# Mutating an antibody Fv against methionine–tRNA ligase

Target, methionine–tRNA ligase from Bacteria candidate phyla (possibly a single domain): MATIDDFHKIEMKVGTIISTEEIEGSDKLLKLKVDFGEESPRQVLSGIKNKVSTEALVGKQFPFVTNLEPRKMMGLESQAMILGAGDGEVFALFNPTNEVPSGTKLK

Starting Fv, with heavy and light chains each numbered sequentially: VH: QITLKESGPTLVKPTQTLTLTCTFSGFSFTGSLIVMSWIRQPPGKALEWLALILSDGLKMNNPSLKSRLTVTKDTSKNQVVLTMTNMDPVDTATYYCARATPNIGFGYWGQGTLVTVSS VL: DIQMTQSPSSLSTSVGDRVTITCRASQGIYDGVAWYQQKPGKAPKLLIYEASTLASGVASRFSGSGSGTDFTFTISSLQPEDVATYFCQQLYDVPLTFGQGTKLEIK

A model of the two together, with the target as the first chain:
């Protein structure tokens, strides 16, 4: 059973996706550049390629986990994790009801 | 229809510089993120990863070989080039060019070229 | 550097037998493992990626499992054409290290 202290170990922030790049030969991965109001955007590798159109991503805001140990693929770091709901046939991402500053914390 | 082919010298003297060219076809090394890599195998031994270059220009070298390695690309010629300085007999191996994507690994390999380093 | 300790170094069994080969990573690498088959004088052939995903065109008797540090490659029923050396490779971080290989022979 998780405690409130366990919940507070996870940092979640609103990120604005600046750009996407496809990875040829991969039917799963997109490379995202995401603004969190930091000195520079973060690189995020996410398995949402076939689940969401690029029109639904670029320029839009989503919740991310921002304090996980970076995951690597061939030395390429993924520096945050986008939150999604579902698997297989049903999949959705989340947008704020109002636009907020990039980097706004989720509670 | 993707093919990769290594070319270059098969005999090199100690201290010389080795230059190998990988010529590929069936894809463009632009636009999408692709990993091209050099991997070698001494006779009867394990594979050793040497270097990679991504289609966006990012390069990574095996740190055990320090600054001996340079990898470059020429996208107009569909080529990736490995340069390895100060060759030594222990560098005798079959050198492979290989293509990967970050989540899949090396699905495409050239036939390999044996490079012998000897006086 | 992440080391991949592969075992056994060689194996001799009969057609129809189940074959198991293991690799242990010196640190956690999630599912970042590929398995290759290499026949004499040939380049390696990718069989398994992401620890358990069968590469396109690869026979279903080949499988992989594991996550974190411990990975297993299995041939469910050995065939004569499976005589080869098998390698694991970690794809998490550079240098992209290989196991030392397992030479598989038929009695």
């Amino acid at each position: 059973m998780a405690t409130i202290d366990d919940f507070h170990k996870i940092e979640m922030k609103v990120g604005t996706i600046i750009s996407t790049e496809e990875i040829e030969g991969s039917d799963k991965l997109l490379k995202l550049k995401v603004d969190f109001g930091e000195e520079s955007p973060r690189q995020v590798l996410s398995g949402i390629k076939n689940k969401v159109s690029t029109e639904a991503l670029v320029g839009k805001q989503f919740p991310f986990v921002t304090n996980l140990e970076p995951r690597k693929m061939m030395g390429l770091e993924s520096q945050a994790m986008i939150l999604g709901a579902g698997d297989g046939e049903v999949f959705a991402l989340f947008n704020p009801t109002n636009e907020v500053p990039s980097g706004t914390k989720l509670k | 229809q993707i093919t990769l082919k290594e070319s270059g010298p098969t005999l090199v003297k100690p201290t010389q510089t080795l230059t190998l060219t990988c010529t590929f076809s069936g894809f463009s090394f632009t636009g999408s993120l692709i990993v091209m890599s050099w991997i070698r195998q001494p006779p009867g031994k394990a594979l050793e990863w040497l270097a990679l270059i991504l289609s966006d220009g990012l390069k990574m070298n095996n740190p055990s070989l320090k600054s001996r390695l340079t990898v470059t690309k020429d996208t107009s010629k569909n080529q990736v080039v490995l340069t390895m300085t100060n060759m030594d007999p222990v560098d005798t191996a079959t050198y492979y060019c290989a293509r990967a994507t970050p989540n899949i690994g090396f699905g495409y390999w050239g036939q390999g070229t044996l490079v012998t380093v000897s006086s | 550097d992440i080391q991949m300790t592969q075992s056994p170094s060689s194996l001799s069994t009969s057609v129809g037998d189940r074959v198991t080969i293991t690799c242990r990573a010196s640190q956690g690498i999630y599912d970042g493992v590929a398995w290759y088959q290499q026949k004499p004088g040939k380049a390696p052939k990718l069989l398994i990626y992401e620890a358990s995903t069968l590469a396109s065109g690869v026979a279903s008797r080949f499988s992989g499992s594991g996550s974190g540090t411990d990975f297993t490659f299995t041939i469910s029923s050995l065939q004569p054409e499976d005589v080869a050396t098998y390698f694991c490779q970690q794809l998490y971080d550079v240098p992209l290290t290989f196991g030392q290989g397992t030479k598989l022979e038929i009695k």

Every structure and every effect on binding described here was computed, not measured.

## Round 1: light L91F/D93Y

Light Leu91 packed against target Met74 and shared a backbone hydrogen bond with it, while light Asp93 formed a salt bridge with target Lys72. Making both aromatic was predicted to be strongly deleterious. The variant could not be placed reliably. Crowding near Met74 and loss of the charge pair were both plausible causes, but could not be separated.

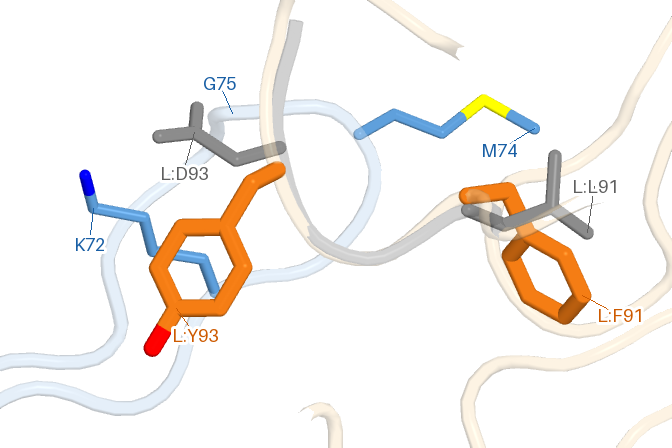
Light L91F/D93Y overlaid on the earlier pose near target Lys72, Met74 and Gly75, with old side chains gray, new ones orange and target residues blue. These views use one predicted model apiece and draw its polar contacts as dashes; the text follows the consensus of the predictions, so the two can differ.

## Round 2: light V94W

Light Val94, which only grazed target Met74 and Gly75, became tryptophan. The variant was expected to be a much weaker binder. No dependable pose emerged, perhaps because the large indole fitted poorly beside this target loop.

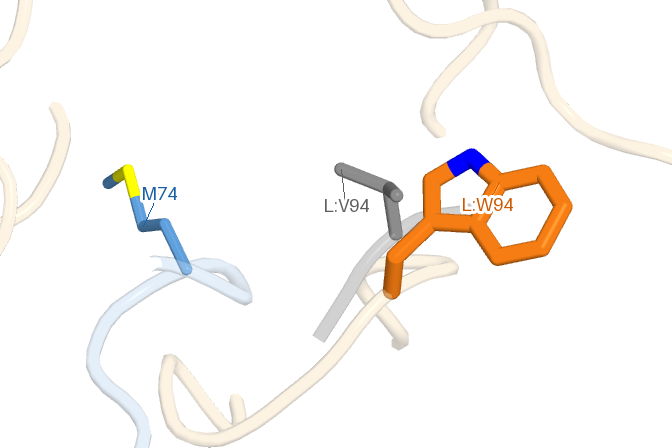
Light V94W beside target Met74.

## Round 3: heavy L33N

Heavy Leu33 lay against target Ile23, its backbone hydrogen-bonded to those of target Glu22 and Glu24. Asparagine here was predicted to be deleterious. Its contacts were uncertain, but a polar amide probably made a poorer partner for the hydrophobic Ile23.

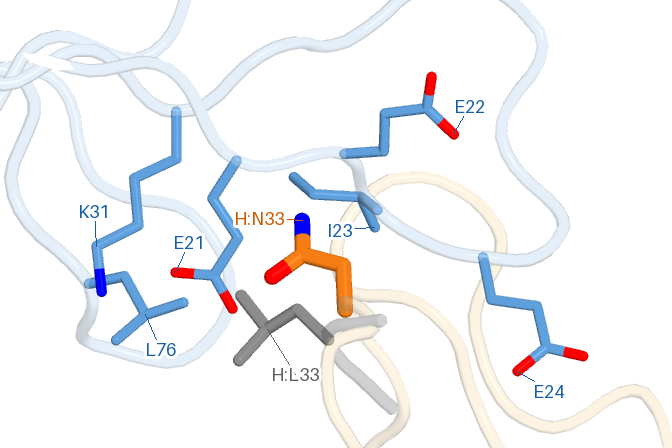
Heavy L33N overlaid on the earlier pose near target Glu22, Ile23 and Glu24.

## Round 4: light Y92D

Aspartate replaced light Tyr92, which rested on target Arg71 and Lys72 and made backbone hydrogen bonds with target Met74 and Gly75. A far weaker binder was expected, and its placement was unresolved. Although an acid might seem suited to basic neighbours, it probably could not replace the ring's broad packing surface.

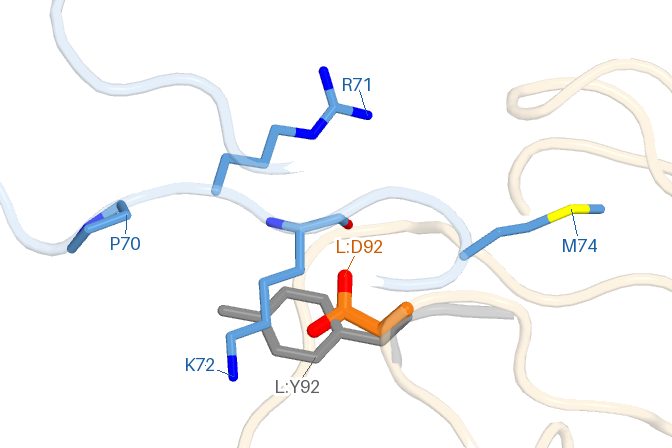
Light Y92D with target Arg71, Lys72 and Met74.

## Round 5: heavy S32R/P102W

Heavy Ser32 touched target Glu24, and heavy Pro102 sat against target Ile23 and Leu76. Introducing arginine and tryptophan, respectively, was predicted to be highly deleterious. The model settled on no clear arrangement. Tryptophan may have overfilled the hydrophobic patch, though arginine could also have contributed.

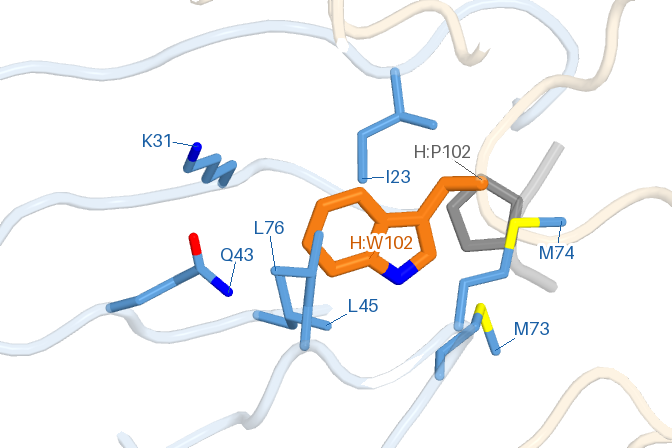
Heavy P102W among target Ile23, Met73, Met74 and Leu76.

## Round 6: heavy P102Y

Heavy Pro102 alone was now mutated, putting tyrosine beside target Ile23 and Leu76. This was expected to give a weaker binder. The pose was again uncertain, but a rigid aromatic ring plausibly suited the space less well than compact proline.

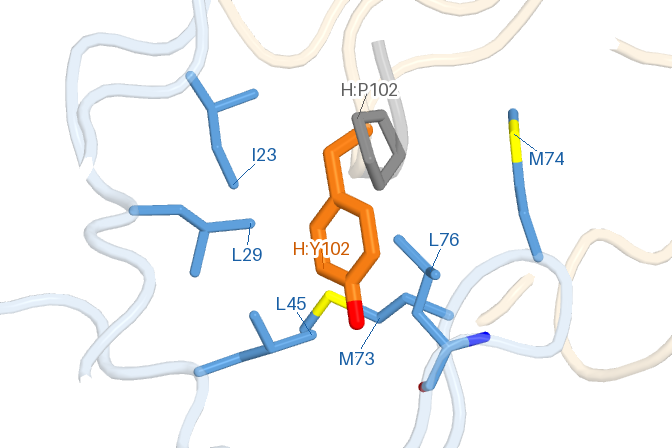
Heavy P102Y overlaid on the earlier pose near target Ile23, Met73 and Leu76.

## Round 7: light L96V

Light Leu96, which contacted target Met74, was shortened to valine. The mutation was predicted to be beneficial, and the variant replaced the starting design as the running best.

Light Val96 had no persistent target contact, and heavy Val35 lost its contact with Met74. However, target Met73 gained packing from heavy Pro102 and a backbone hydrogen bond with light Tyr92. Removing bulk may have let the target loop settle differently between the chains.

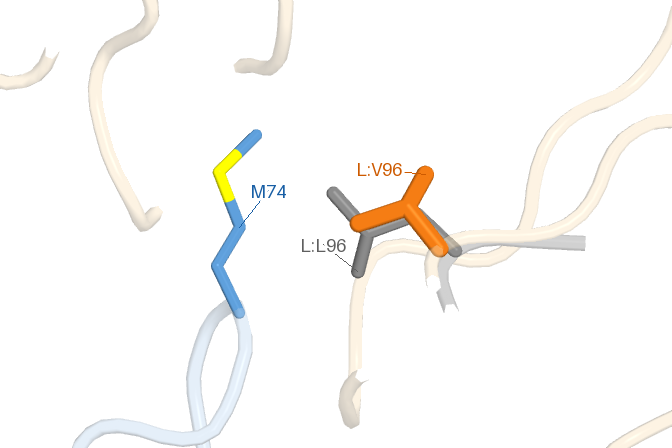
Light L96V beside target Met74.

## Round 8: light Y30L

Leucine replaced light Tyr30, which lay against target Arg71. The result was expected to be a much weaker binder than the running best. Leucine still touched Arg71, so the contacts alone did not explain the drop. A flat aromatic ring may accommodate arginine's guanidinium group better than an aliphatic branch does.

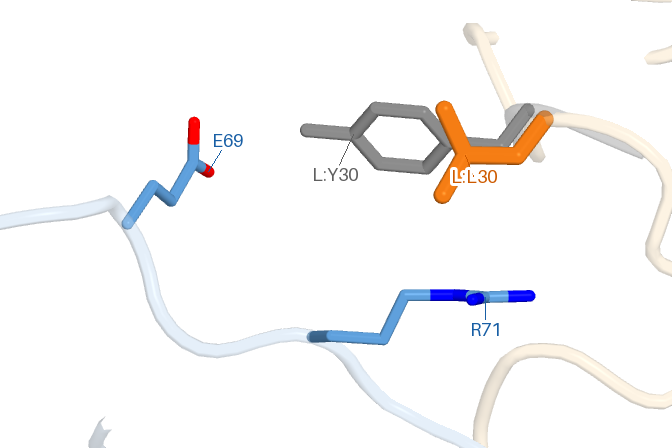
Light Y30L with target Glu69 and Arg71.

## Round 9: light D93E

Light Asp93, which both packed against target Lys72 and paired with its charge, was lengthened to glutamate. The prediction was deleterious. The salt bridge survived but the packing did not, suggesting that the shorter acid fitted more closely.

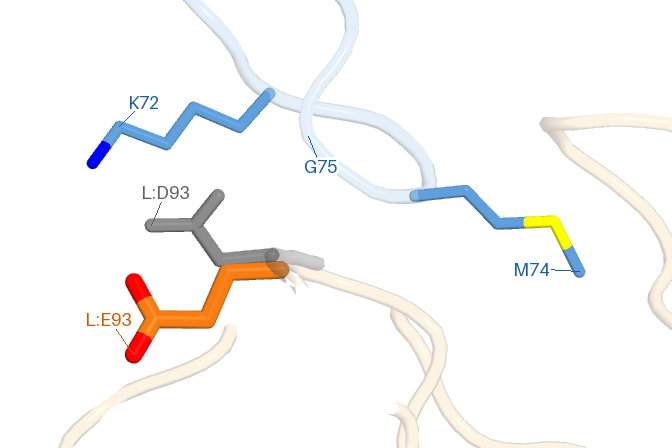
Light D93E near target Lys72, Met74 and Gly75.

## Round 10: heavy N103D

Heavy Asn103 hydrogen-bonded to target Ser26 and touched target Leu29. With aspartate there, the design was expected to be a stronger binder and became the running best. Both contacts persisted. The new negative charge may have complemented nearby target Lys28, although no salt bridge appeared.

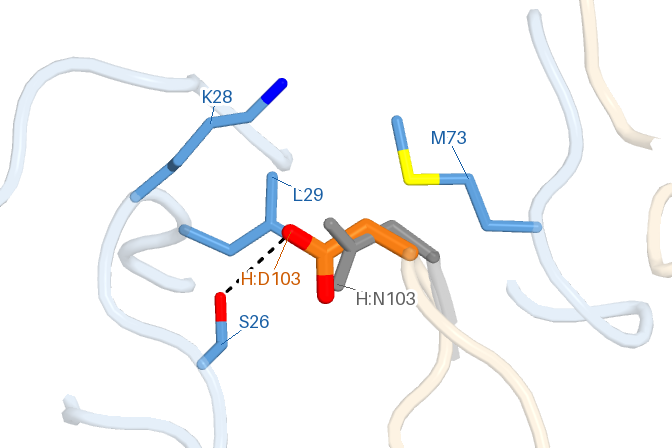
Heavy N103D with target Ser26, Lys28 and Leu29.

## Round 11: heavy M60K

Heavy Met60, then in contact with target Leu76, became lysine. The mutation was predicted to be neutral and was not kept. Lysine found no lasting partner, which suggested that the methionine contact had contributed little.

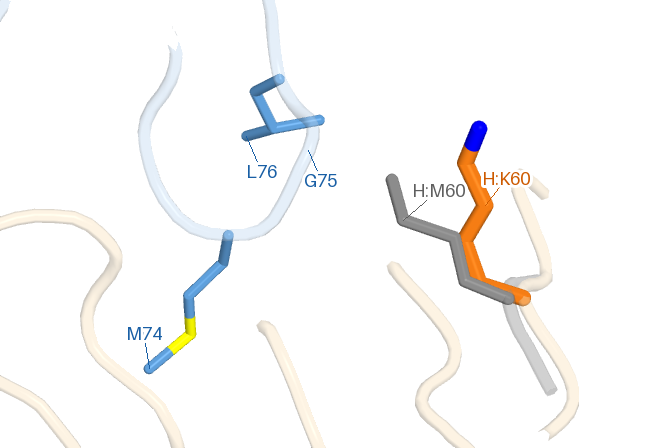
Heavy M60K near target Met74, Gly75 and Leu76.

## Round 12: heavy I34V/light L91I

Heavy Ile34, touching target Glu24, became valine, while light Leu91, packed and backbone-bonded to target Met74, became isoleucine. Together they were predicted to be beneficial, and both entered the running best. The new residues kept the same contacts. Subtle improvements in shape might explain the gain, but neither mutation could be credited alone.

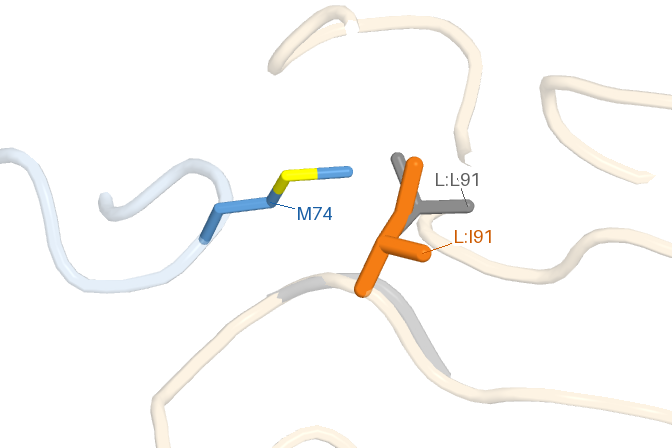
Light L91I beside target Met74.

## Round 13: heavy P102L

Leucine replaced heavy Pro102, which now touched target Ile23, Met73 and Leu76. An about equally strong binder was expected, so proline stayed. Leucine kept those contacts and reached target Met74, but light Tyr92 lost its backbone bond to Met73. These changes may have cancelled, with the site tolerating an aliphatic chain better than an aromatic ring.

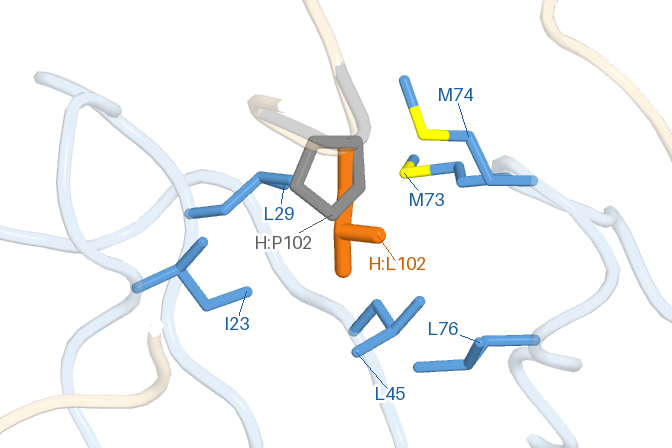
Heavy P102L among target Ile23, Met73, Met74 and Leu76.

## Round 14: light I91V

Light Ile91, which held target Met74 through packing and a backbone hydrogen bond, was trimmed to valine. The predicted effect was neutral, and isoleucine was retained. Valine preserved both interactions, so the extra carbon seemed dispensable.

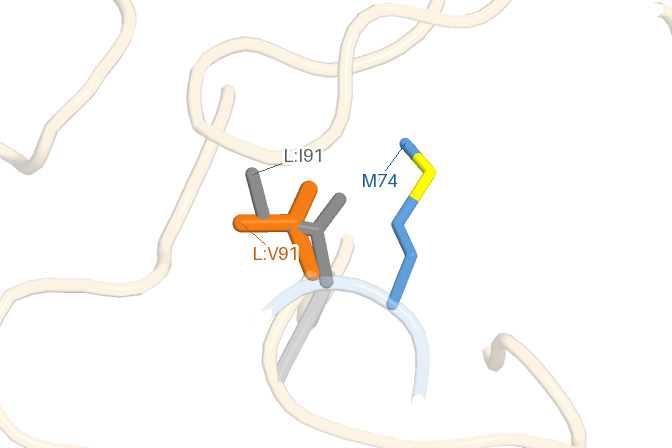
Light I91V beside target Met74.

## Round 15: heavy L33I/I104V

Heavy Leu33 touched target Glu21 and Ile23 and bonded to the backbones of target Glu22 and Glu24, whereas heavy Ile104 merely brushed target Gly25. Mutating them to isoleucine and valine was predicted to be neutral, leaving the running best unchanged. Heavy Ile33 kept its predecessor's contacts and added target Lys31, while heavy Val104 remained peripheral. Preserving hydrophobic character apparently sufficed.

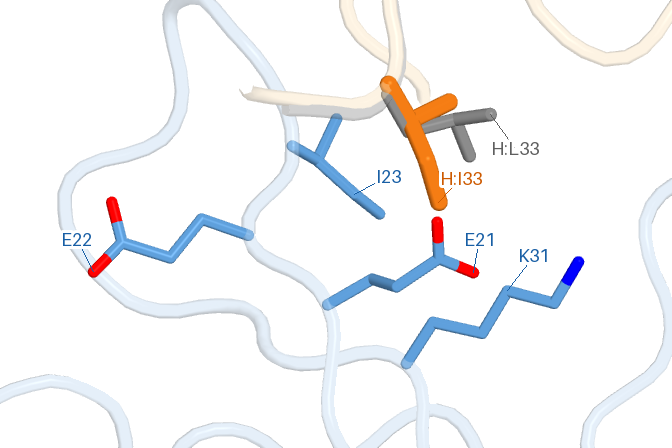
Heavy L33I with target Glu21, Glu22, Ile23 and Lys31.

## Round 16: heavy L33R

Heavy Leu33, still lying along target Glu21 to Glu24, became arginine. The variant was expected to be a far weaker binder and had no trustworthy pose. Despite the neighbouring glutamates, a long cation probably sat badly by the target's hydrophobic Ile23 and positive Lys31.

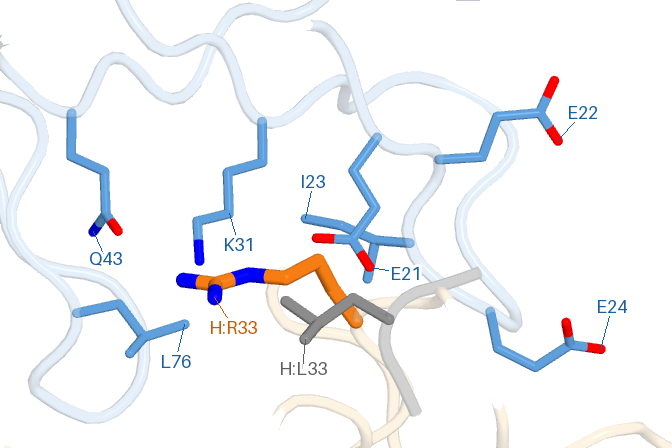
Heavy L33R overlaid on the earlier pose near target Glu21, Ile23 and Lys31.

## Round 17: light E50D/V94W

Light Glu50 formed a salt bridge with target Lys28, and light Val94 by now rested on target Gly75. Substituting aspartate and tryptophan was predicted to be strongly deleterious.

The shorter acid scarcely reached Lys28. Tryptophan still touched Gly75, but light Tyr92 lost its backbone bond to target Met73. V94W alone had been very unfavorable in the starting design, so the broken salt bridge need not have been the main cause.

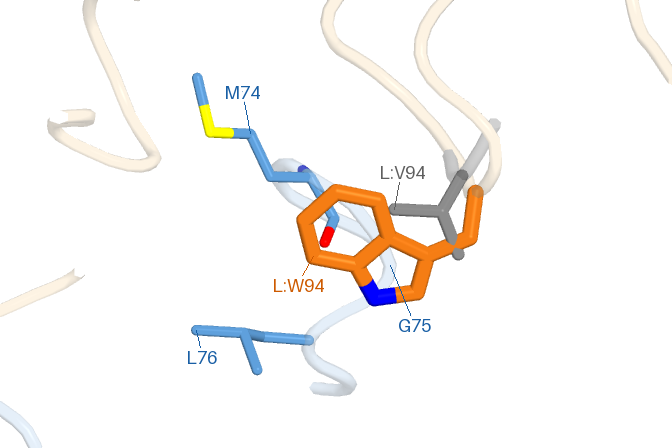
Light V94W near target Met74, Gly75 and Leu76.

## Round 18: heavy L33T/T101N

Threonine replaced heavy Leu33 against target Glu21 and Ile23. Asparagine replaced heavy Thr101, which hydrogen-bonded to the target Glu24 backbone and touched target Gly25 and Ser26. A much weaker binder was expected, and neither mutation was kept.

Heavy Thr33 retained the backbone pairing and Ile23 contact while adding hydrogen bonds to target Glu21 and Lys31, and heavy Phe27 reached Glu24. Heavy Asn101 kept the hydrogen bond but lost Gly25, and heavy Pro102 lost Ile23. The new polar bonds, which compete with water, may not have repaid the lost packing, though neither mutation was tested alone.

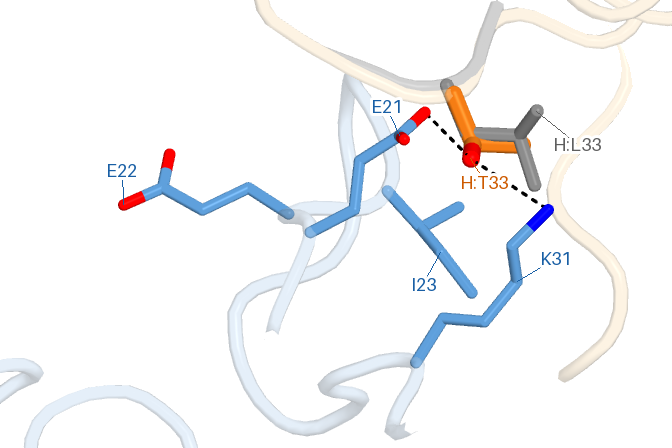
Heavy L33T with target Glu21, Glu22, Ile23 and Lys31.

## The final design and what the target wants

The overall best came from round 12 and carried heavy I34V/N103D and light L91I/L96V. It was expected to be a much stronger binder than the starting design, and its interface was modelled with confidence.

Final Fv: VH: QITLKESGPTLVKPTQTLTLTCTFSGFSFTGSLVVMSWIRQPPGKALEWLALILSDGLKMNNPSLKSRLTVTKDTSKNQVVLTMTNMDPVDTATYYCARATPDIGFGYWGQGTLVTVSS VL: DIQMTQSPSSLSTSVGDRVTITCRASQGIYDGVAWYQQKPGKAPKLLIYEASTLASGVASRFSGSGSGTDFTFTISSLQPEDVATYFCQQIYDVPVTFGQGTKLEIK

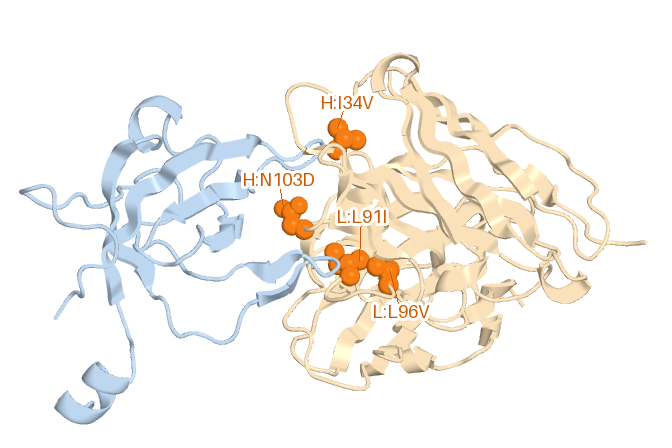
The final complex, with the target pale blue, the binder pale orange and side chains that differ from the start as orange spheres.

Around target Met74, the predictions favored compact hydrophobic side chains: isoleucine or valine at light 91, valine at light 94 and 96, and proline or leucine at heavy 102. Heavy Ala100 and Phe106, never mutated, also lined this site, while light 91 and 92 bonded to the target backbone. Along target Glu21 to Glu24, they favored leucine or isoleucine at heavy 33, combining backbone pairing with packing on Ile23.

At the polar edges, they favored tyrosines at light 30 and 92 by target Arg71 and Lys72, aspartate at light 93 for Lys72, and aspartate at heavy 103 by target Ser26. Further salt bridges, not tested individually, joined heavy Asp56 to target Lys31, heavy Arg99 to target Glu24, light Asp31 to target Arg71, and light Glu50 to target Lys28.

The predictions argued against large aromatics at light 94 or heavy 102, polar or charged residues at heavy 33, a longer acid at light 93, and giving up either tyrosine. They rewarded modest adjustments of shape and charge that preserved the backbone hydrogen bonds.